# Tuning a helical minibinder against a phosphotransferase IIA component

The target, a putative galactitol-specific phosphotransferase system enzyme IIA component from Micrococcales: MITLVPDLIYRRARFADRNELFHRVAEDLLAGGYVKESWADALSAREAAYPTGLPVPGGVAIPHTDASHVLKDALVVVTLDKPIEFGEMGAAAGSTLSVETVFVLVVADPSGHVKFLSKTIRAIQDRAFIENLASAETAEDIQAAVTAKLAA

The starting 91-residue minibinder: MKEKAYKLLLELIELIRENGFEDPKSREEIRKGLQKIIDSFSEDESDEDIDAIFDEFIEFVENSDGNPEQKEFLIMLIFWAKIKIKRRQAQ

Predicted structure:
Amino acid sequence: MITLVPDLIYRRARFADRNELFHRVAEDLLAGGYVKESWADALSAREAAYPTGLPVPGGVAIPHTDASHVLKDALVVVTLDKPIEFGEMGAAAGSTLSVETVFVLVVADPSGHVKFLSKTIRAIQDRAFIENLASAETAEDIQAAVTAKLAA
Amino acid sequence: MKEKAYKLLLELIELIRENGFEDPKSREEIRKGLQKIIDSFSEDESDEDIDAIFDEFIEFVENSDGNPEQKEFLIMLIFWAKIKIKRRQAQ
Repeated sequence: MITLVPDLIYRRARFADRNELFHRVAEDLLAGGYVKESWADALSAREAAYPTGLPVPGGVAIPHTDASHVLKDALVVVTLDKPIEFGEMGAAAGSTLSVETVFVLVVADPSGHVKFLSKTIRAIQDRAFIENLASAETAEDIQAAVTAKLAA
Repeated sequence: MKEKAYKLLLELIELIRENGFEDPKSREEIRKGLQKIIDSFSEDESDEDIDAIFDEFIEFVENSDGNPEQKEFLIMLIFWAKIKIKRRQAQ
């Protein structure tokens, strides 16, 4: 149940903007039984109010909702063929950055949410890890790299 | 250790506890508090020392009792602040 699955890995994907990305991910998560119908709107509203773009090399975002919209745990990994603009976490309103990698965090347990977030943010600060994801040849390679990194 | 940075973190925690983070005015005050933490680090701090200090901050927040949503918000901001400090020193 905690295992990363290739069906939630979007390798070298292209989206016009973050809203298109969120829509596509929400369709797949809903179909897979990971989230409630309320999740998509909650994700978009939360990202607008509390941007998750991090100014690490390559740009990474970690969009997520609170647990009330989630049915079972998932991690969605998106590597982008063309960067998408996200708001920058912590910065003044309207500040943005280009993002090449997106980790959508889907956590059902409110008490486990904080530690999973911390673990994920620690991992994305590893430049070699992010570069390996960007250059991966298959979704299965991304799955293996993320699984190994988050197990460490 | 950085007593000034730790004191500023405790002030930021209290600000979030008292006012929350959903109101735009509260978010601006939180941003200002966060900037004070960033400014408390000199340009010659090593990456290793910065990592150690921020690991202590994160563990403190992770292990504290309190509102999980507020803890999550604060942890994200703490990581962001660390990244900003390191980028400043790399440039």

The target's site combined a helical face carrying V114, L117, S118, I121 and R122 with loops bearing Y50, P55, H64 and E88 to A92, flanked by R46. The binder met it mainly through helix 4. All structures and binding outcomes here were computed, not measured.

Each round altered the reference, meaning the best design so far. Substitutions always refer to the binder, and their contact partners are marked as target residues.

## Round 1: L77Y/F79H

In helix 4, L77 grazed target M89 and G90, while F79 lay against target S118, I121 and R122. The double substitution came out ahead in the prediction and became the reference. Y77 packed onto the loop that leucine had only brushed, and H79 kept its neighbours while hydrogen-bonding to target S118. Either gain could explain the result.

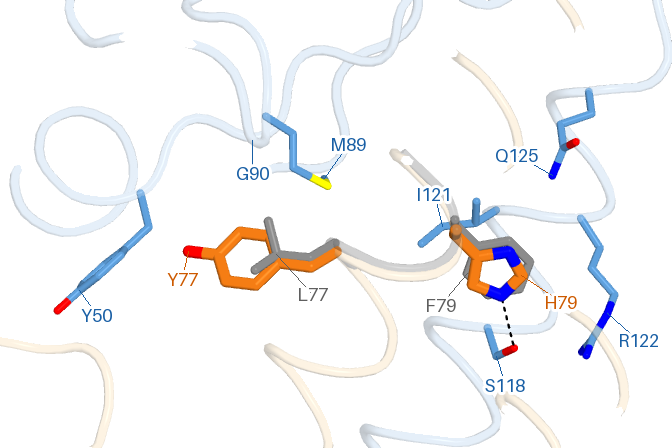
L77Y/F79H near target M89, G90, S118 and R122, with old side chains gray, new ones orange and target residues blue. Throughout, dashed lines are the polar contacts of just the one model drawn; the text follows the consensus of the predictions, so the two can differ.

## Round 2: E22A/I75G/Y77I

Loop residue E22 skimmed target Y50, I75 rested on target V114 and S118, and Y77 covered target M89 and G90. The variant ranked worse. G75 made no steady contact and I77 hardly reached the target, so lost packing was the likely cost, perhaps compounded by glycine's tendency to loosen helices.

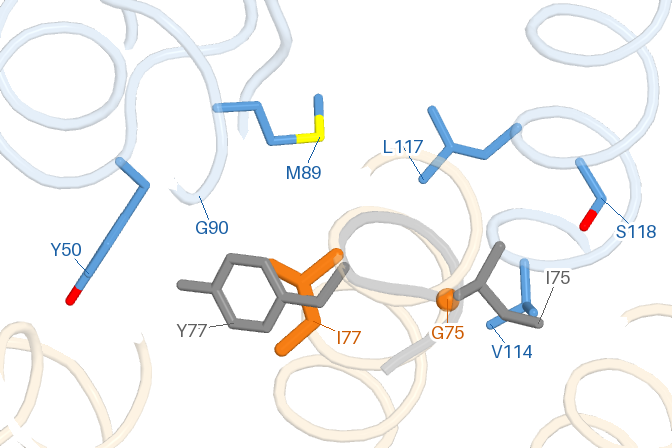
I75G and Y77I beside target M89, G90, V114 and S118.

## Round 3: F21I

F21, in a binder loop, leaned on target Y50. Isoleucine was predicted to bind better and was carried forward. It preserved the packing and added a backbone hydrogen bond to target Y50, suggesting that the smaller side chain let the loop settle more favorably.

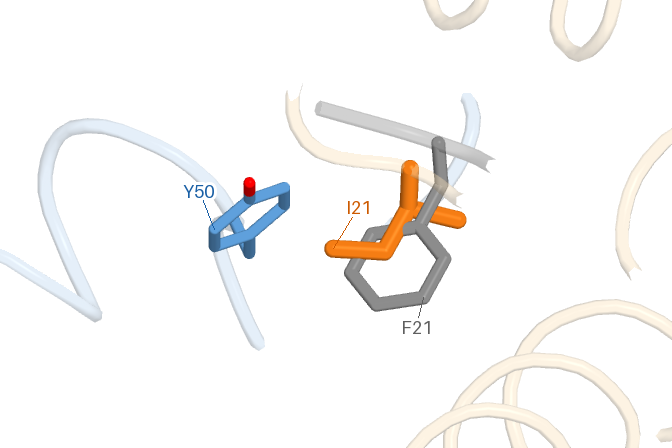
F21I next to target Y50.

## Round 4: W80Y

W80 lay among target L54, P55 and E88 to A91, hydrogen-bonding to E88 and the M89 backbone. Tyrosine was predicted to be tolerated, with no gain, and was not adopted. It lost target A91 but kept the hydrogen bonds, so a smaller polar aromatic apparently sufficed.

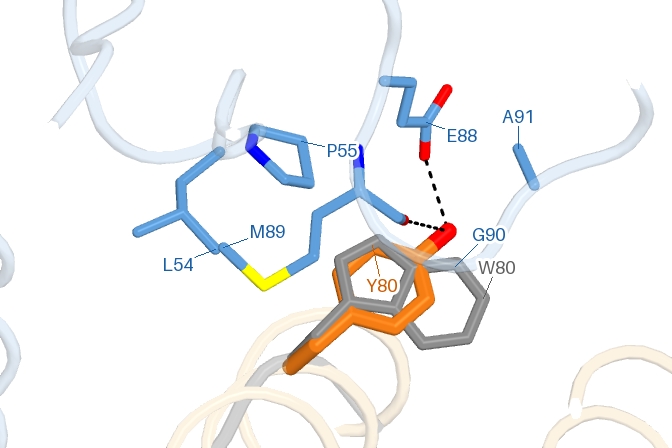
W80Y among target L54, P55 and E88 to A91.

## Round 5: L9F/E28K/M76E

L9 and E28, in helices 1 and 2, had no steady target contact; M76 packed against target H64, M89 and L117. This combination came out behind in the prediction. E76 hydrogen-bonded to target H64 and retained the other packing, while F9 and K28 stayed off the interface. The new contacts offered no clear explanation.

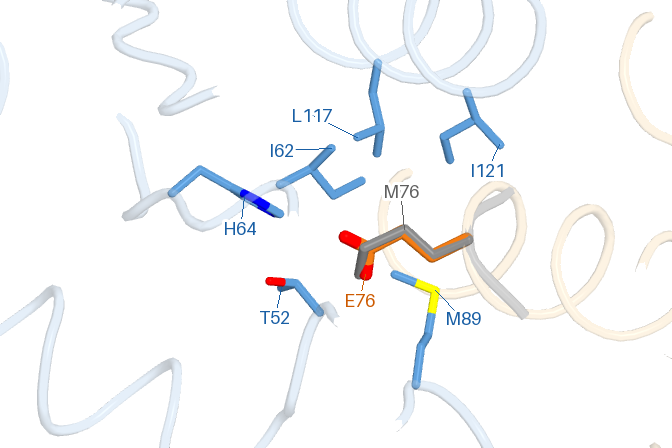
M76E near target H64, M89 and L117.

## Round 6: M76E

The methionine touching target H64, M89 and L117 was now replaced alone. The design ranked level with the reference, which stayed. E76 again bonded to target H64, though binder E69 lost its salt bridge to target R46. By inference, round 5's penalty involved L9F or E28K.

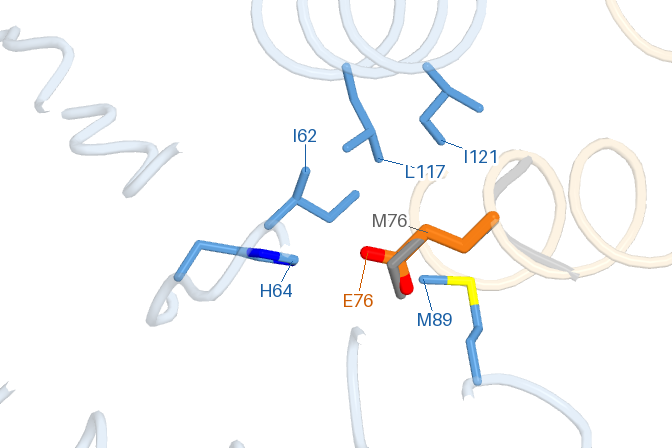
M76E with target I62, H64, M89 and L117.

## Round 7: E69P/M76E

E69, in helix 4, formed a salt bridge with target R46, and M76 lay against target H64, M89 and L117. Changing both was predicted to be damaging. E76 behaved as before, but P69 made no steady contact and binder E72 lost its hydrogen bond to target H64. Since round 6 had shed the same salt bridge harmlessly, proline may have disturbed the local backbone.

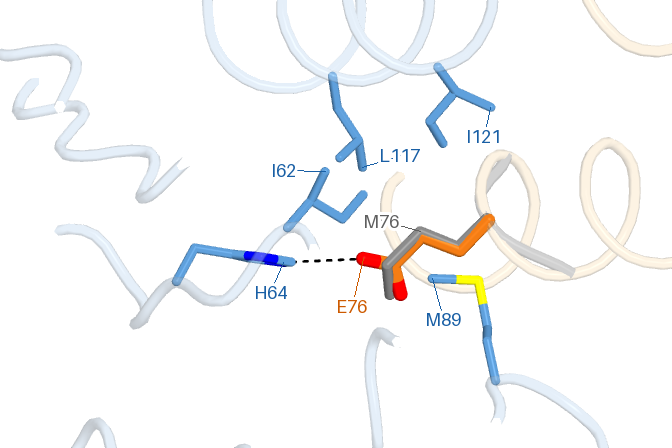
M76E, from the E69P/M76E variant, beside target H64, M89 and L117.

## Round 8: F54R/E62L

In helix 3, F54 had no steady target contact and E62 hydrogen-bonded to target S118. The pair was predicted to bind worse. L62 traded that bond for packing on target V114, while R54 brought a positive charge close to target R122. Repulsion was a plausible cause, as was losing a phenylalanine that may have supported the fold.

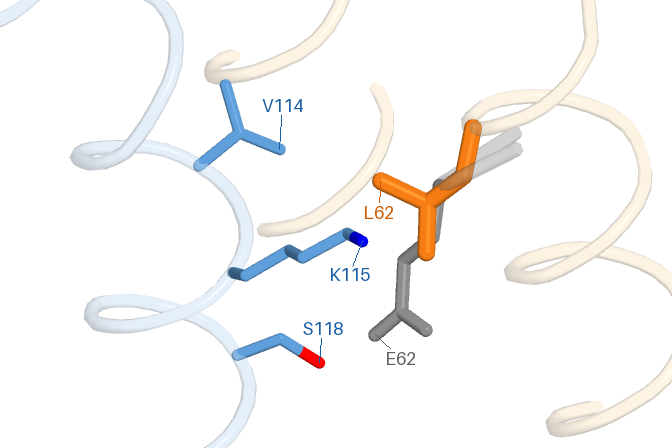
E62L near target V114, K115 and S118.

## Round 9: S46T

The binder's S46 occupied a loop with no lasting target contact. Threonine left the ranking essentially unchanged and was not kept. It too stayed clear of the target, consistent with a position that mattered little to recognition.

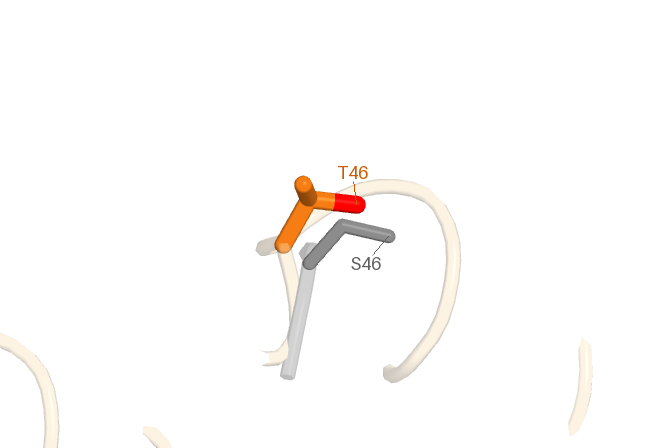
S46T, with no target residue close enough to be drawn.

## Round 10: I75V/M76E/W80Y

These helix 4 residues spanned the site: I75 on target V114 and S118, M76 on target H64, M89 and L117, and W80 on the target loops around P55 and E88. The prediction came out about even, and the reference stood. V75 kept isoleucine's partners, and E76 and Y80 repeated their earlier contacts, suggesting that each adequately replaced its predecessor.

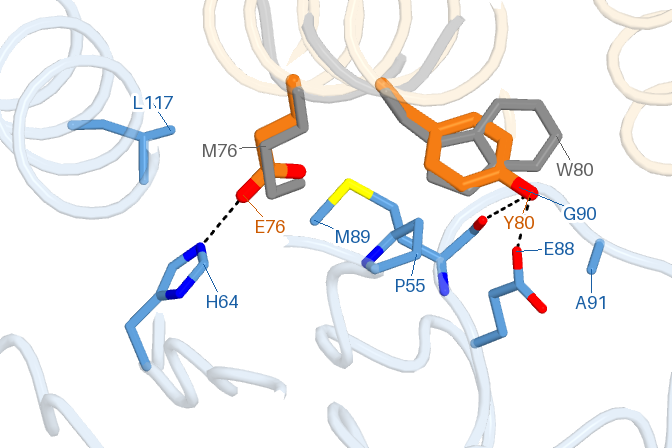
M76E and W80Y near target P55, H64, E88 and M89.

## Round 11: E62L/I75V/W80Y

E62 hydrogen-bonded to target S118, I75 packed on target V114 and S118, and W80 bonded to target E88 and the M89 backbone. The trio was predicted to be advantageous and became the reference. L62 spread over target V114, K115 and S118, while V75 and Y80 preserved the main contacts. Broader nonpolar packing on the target helix probably helped, although E62L was never tested alone.

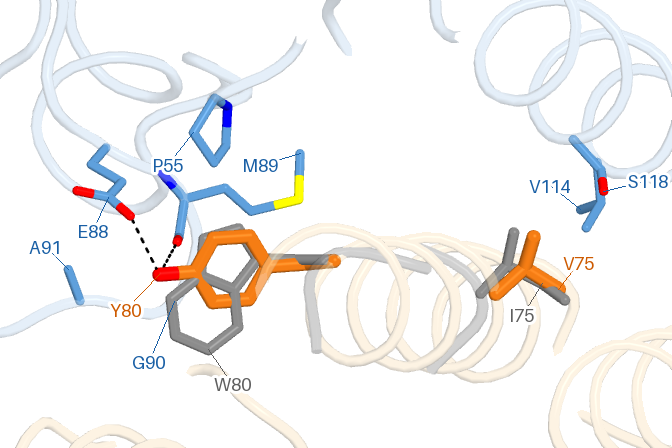
I75V and W80Y facing target P55, E88, M89, V114 and S118.

## Round 12: E22D/V75Y

E22 lay at the fringe of target Y50, and V75 sat against target V114 and S118. This variant ranked far worse. D22 remained marginal. Y75 gained a hydrogen bond to target S118, but binder L62, K71 and H79 lost packing on target K115, V114 and S118, respectively. The bulky ring probably wedged the helices apart.

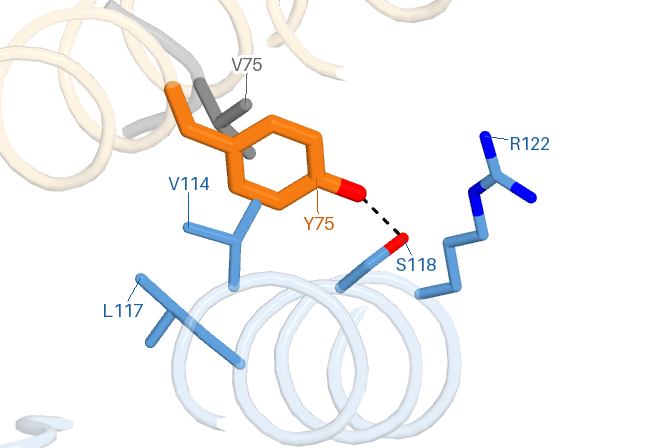
V75Y against target V114, L117, S118 and R122.

## Round 13: R27D/F73M/I83V

R27, in helix 2, packed on target Y50; F73 touched target R46 and Y50; and I83 met target P55, V56 and Q125. The set came out behind in the prediction. V83 kept its partners and added target L54, but D27 and M73 only brushed target Y50. Stripping contact from that ring at both positions may have been the cost.

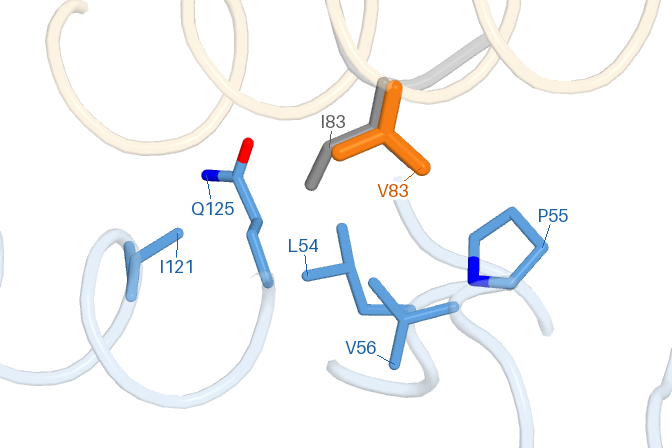
I83V among target L54, P55, V56 and Q125.

## Round 14: L34I/V75A/K82L

L34, in helix 2, touched target G90, V75 packed on target V114 and S118, and K82 lay near the like-charged target R122. The design was predicted to bind far worse. I34 lost steady contact, A75 reached only target V114, and L82 scarcely touched target R122 and Q125. Thinner packing apparently outweighed any relief from repulsion.

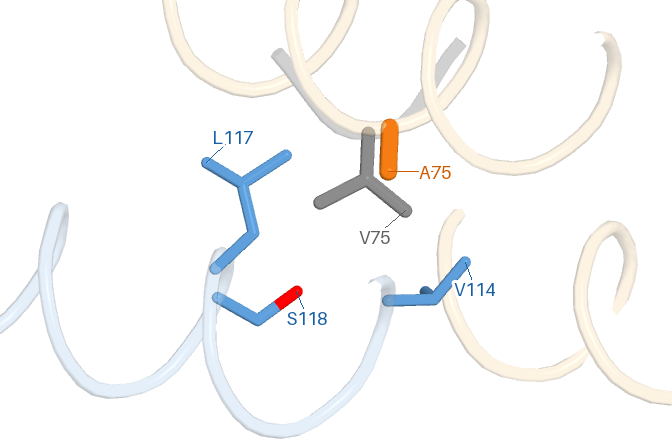
V75A beside target V114, L117 and S118.

## Round 15: E72A/F73V/M76E

E72 formed a salt bridge with target R46 and hydrogen bonds with target H64 and H113. F73 packed on target R46 and Y50, and M76 on target H64, M89 and L117. The variant ranked better and became the reference. A72 made only glancing contacts and V73 kept target Y50, while E76 now both bridged to target R46 and bonded to target H64. Shrinking its neighbours, one of them acidic, may have let E76 take over this polar patch, since M76E alone had been neutral.

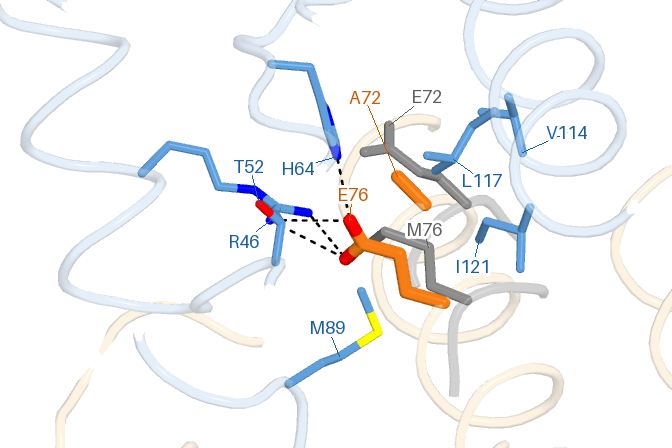
E72A and M76E near target R46, H64, M89 and L117.

## The resulting design

The best design came from round 15 and carried F21I/E62L/E72A/F73V/I75V/M76E/L77Y/F79H/W80Y. It ranked far better than the start, with a confidently predicted interface.

Its sequence: MKEKAYKLLLELIELIRENGIEDPKSREEIRKGLQKIIDSFSEDESDEDIDAIFDEFIEFVLNSDGNPEQKAVLVEYIHYAKIKIKRRQAQ

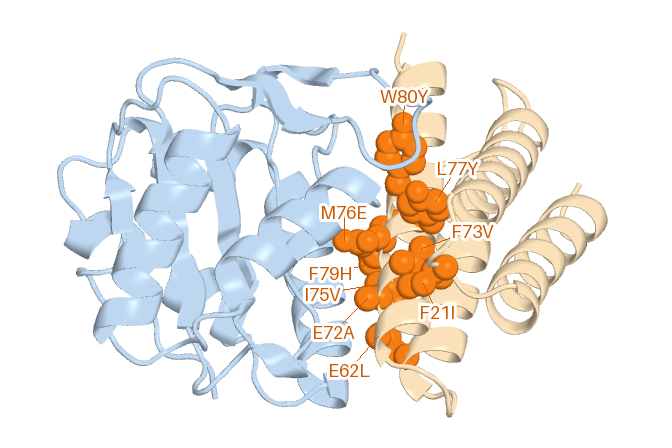
The final complex, with the target pale blue, the binder pale orange and side chains that differ from the start as orange spheres.

## What the target wants

The predictions favored an interface built on binder helix 4, though many substitutions were assessed only in groups. Against the target helix, they favored valine or isoleucine at binder position 75, leucine at 62 and a hydrogen-bonding histidine at 79. The target's E88 to G90 loop suited tyrosine at 77 and tyrosine or tryptophan at 80. Target R46 and H64 suited glutamate at 76 when 72 and 73 were small, and target Y50 suited isoleucine at 21 with support from binder R27 and V73. Salt bridges from binder D55 and K84 to target R122 and E88 remained in the final model.

Designs ranked worse when they included glycine, alanine or tyrosine at 75, proline at 69, an added positive charge near target R122, or weakened packing around target Y50 and G90.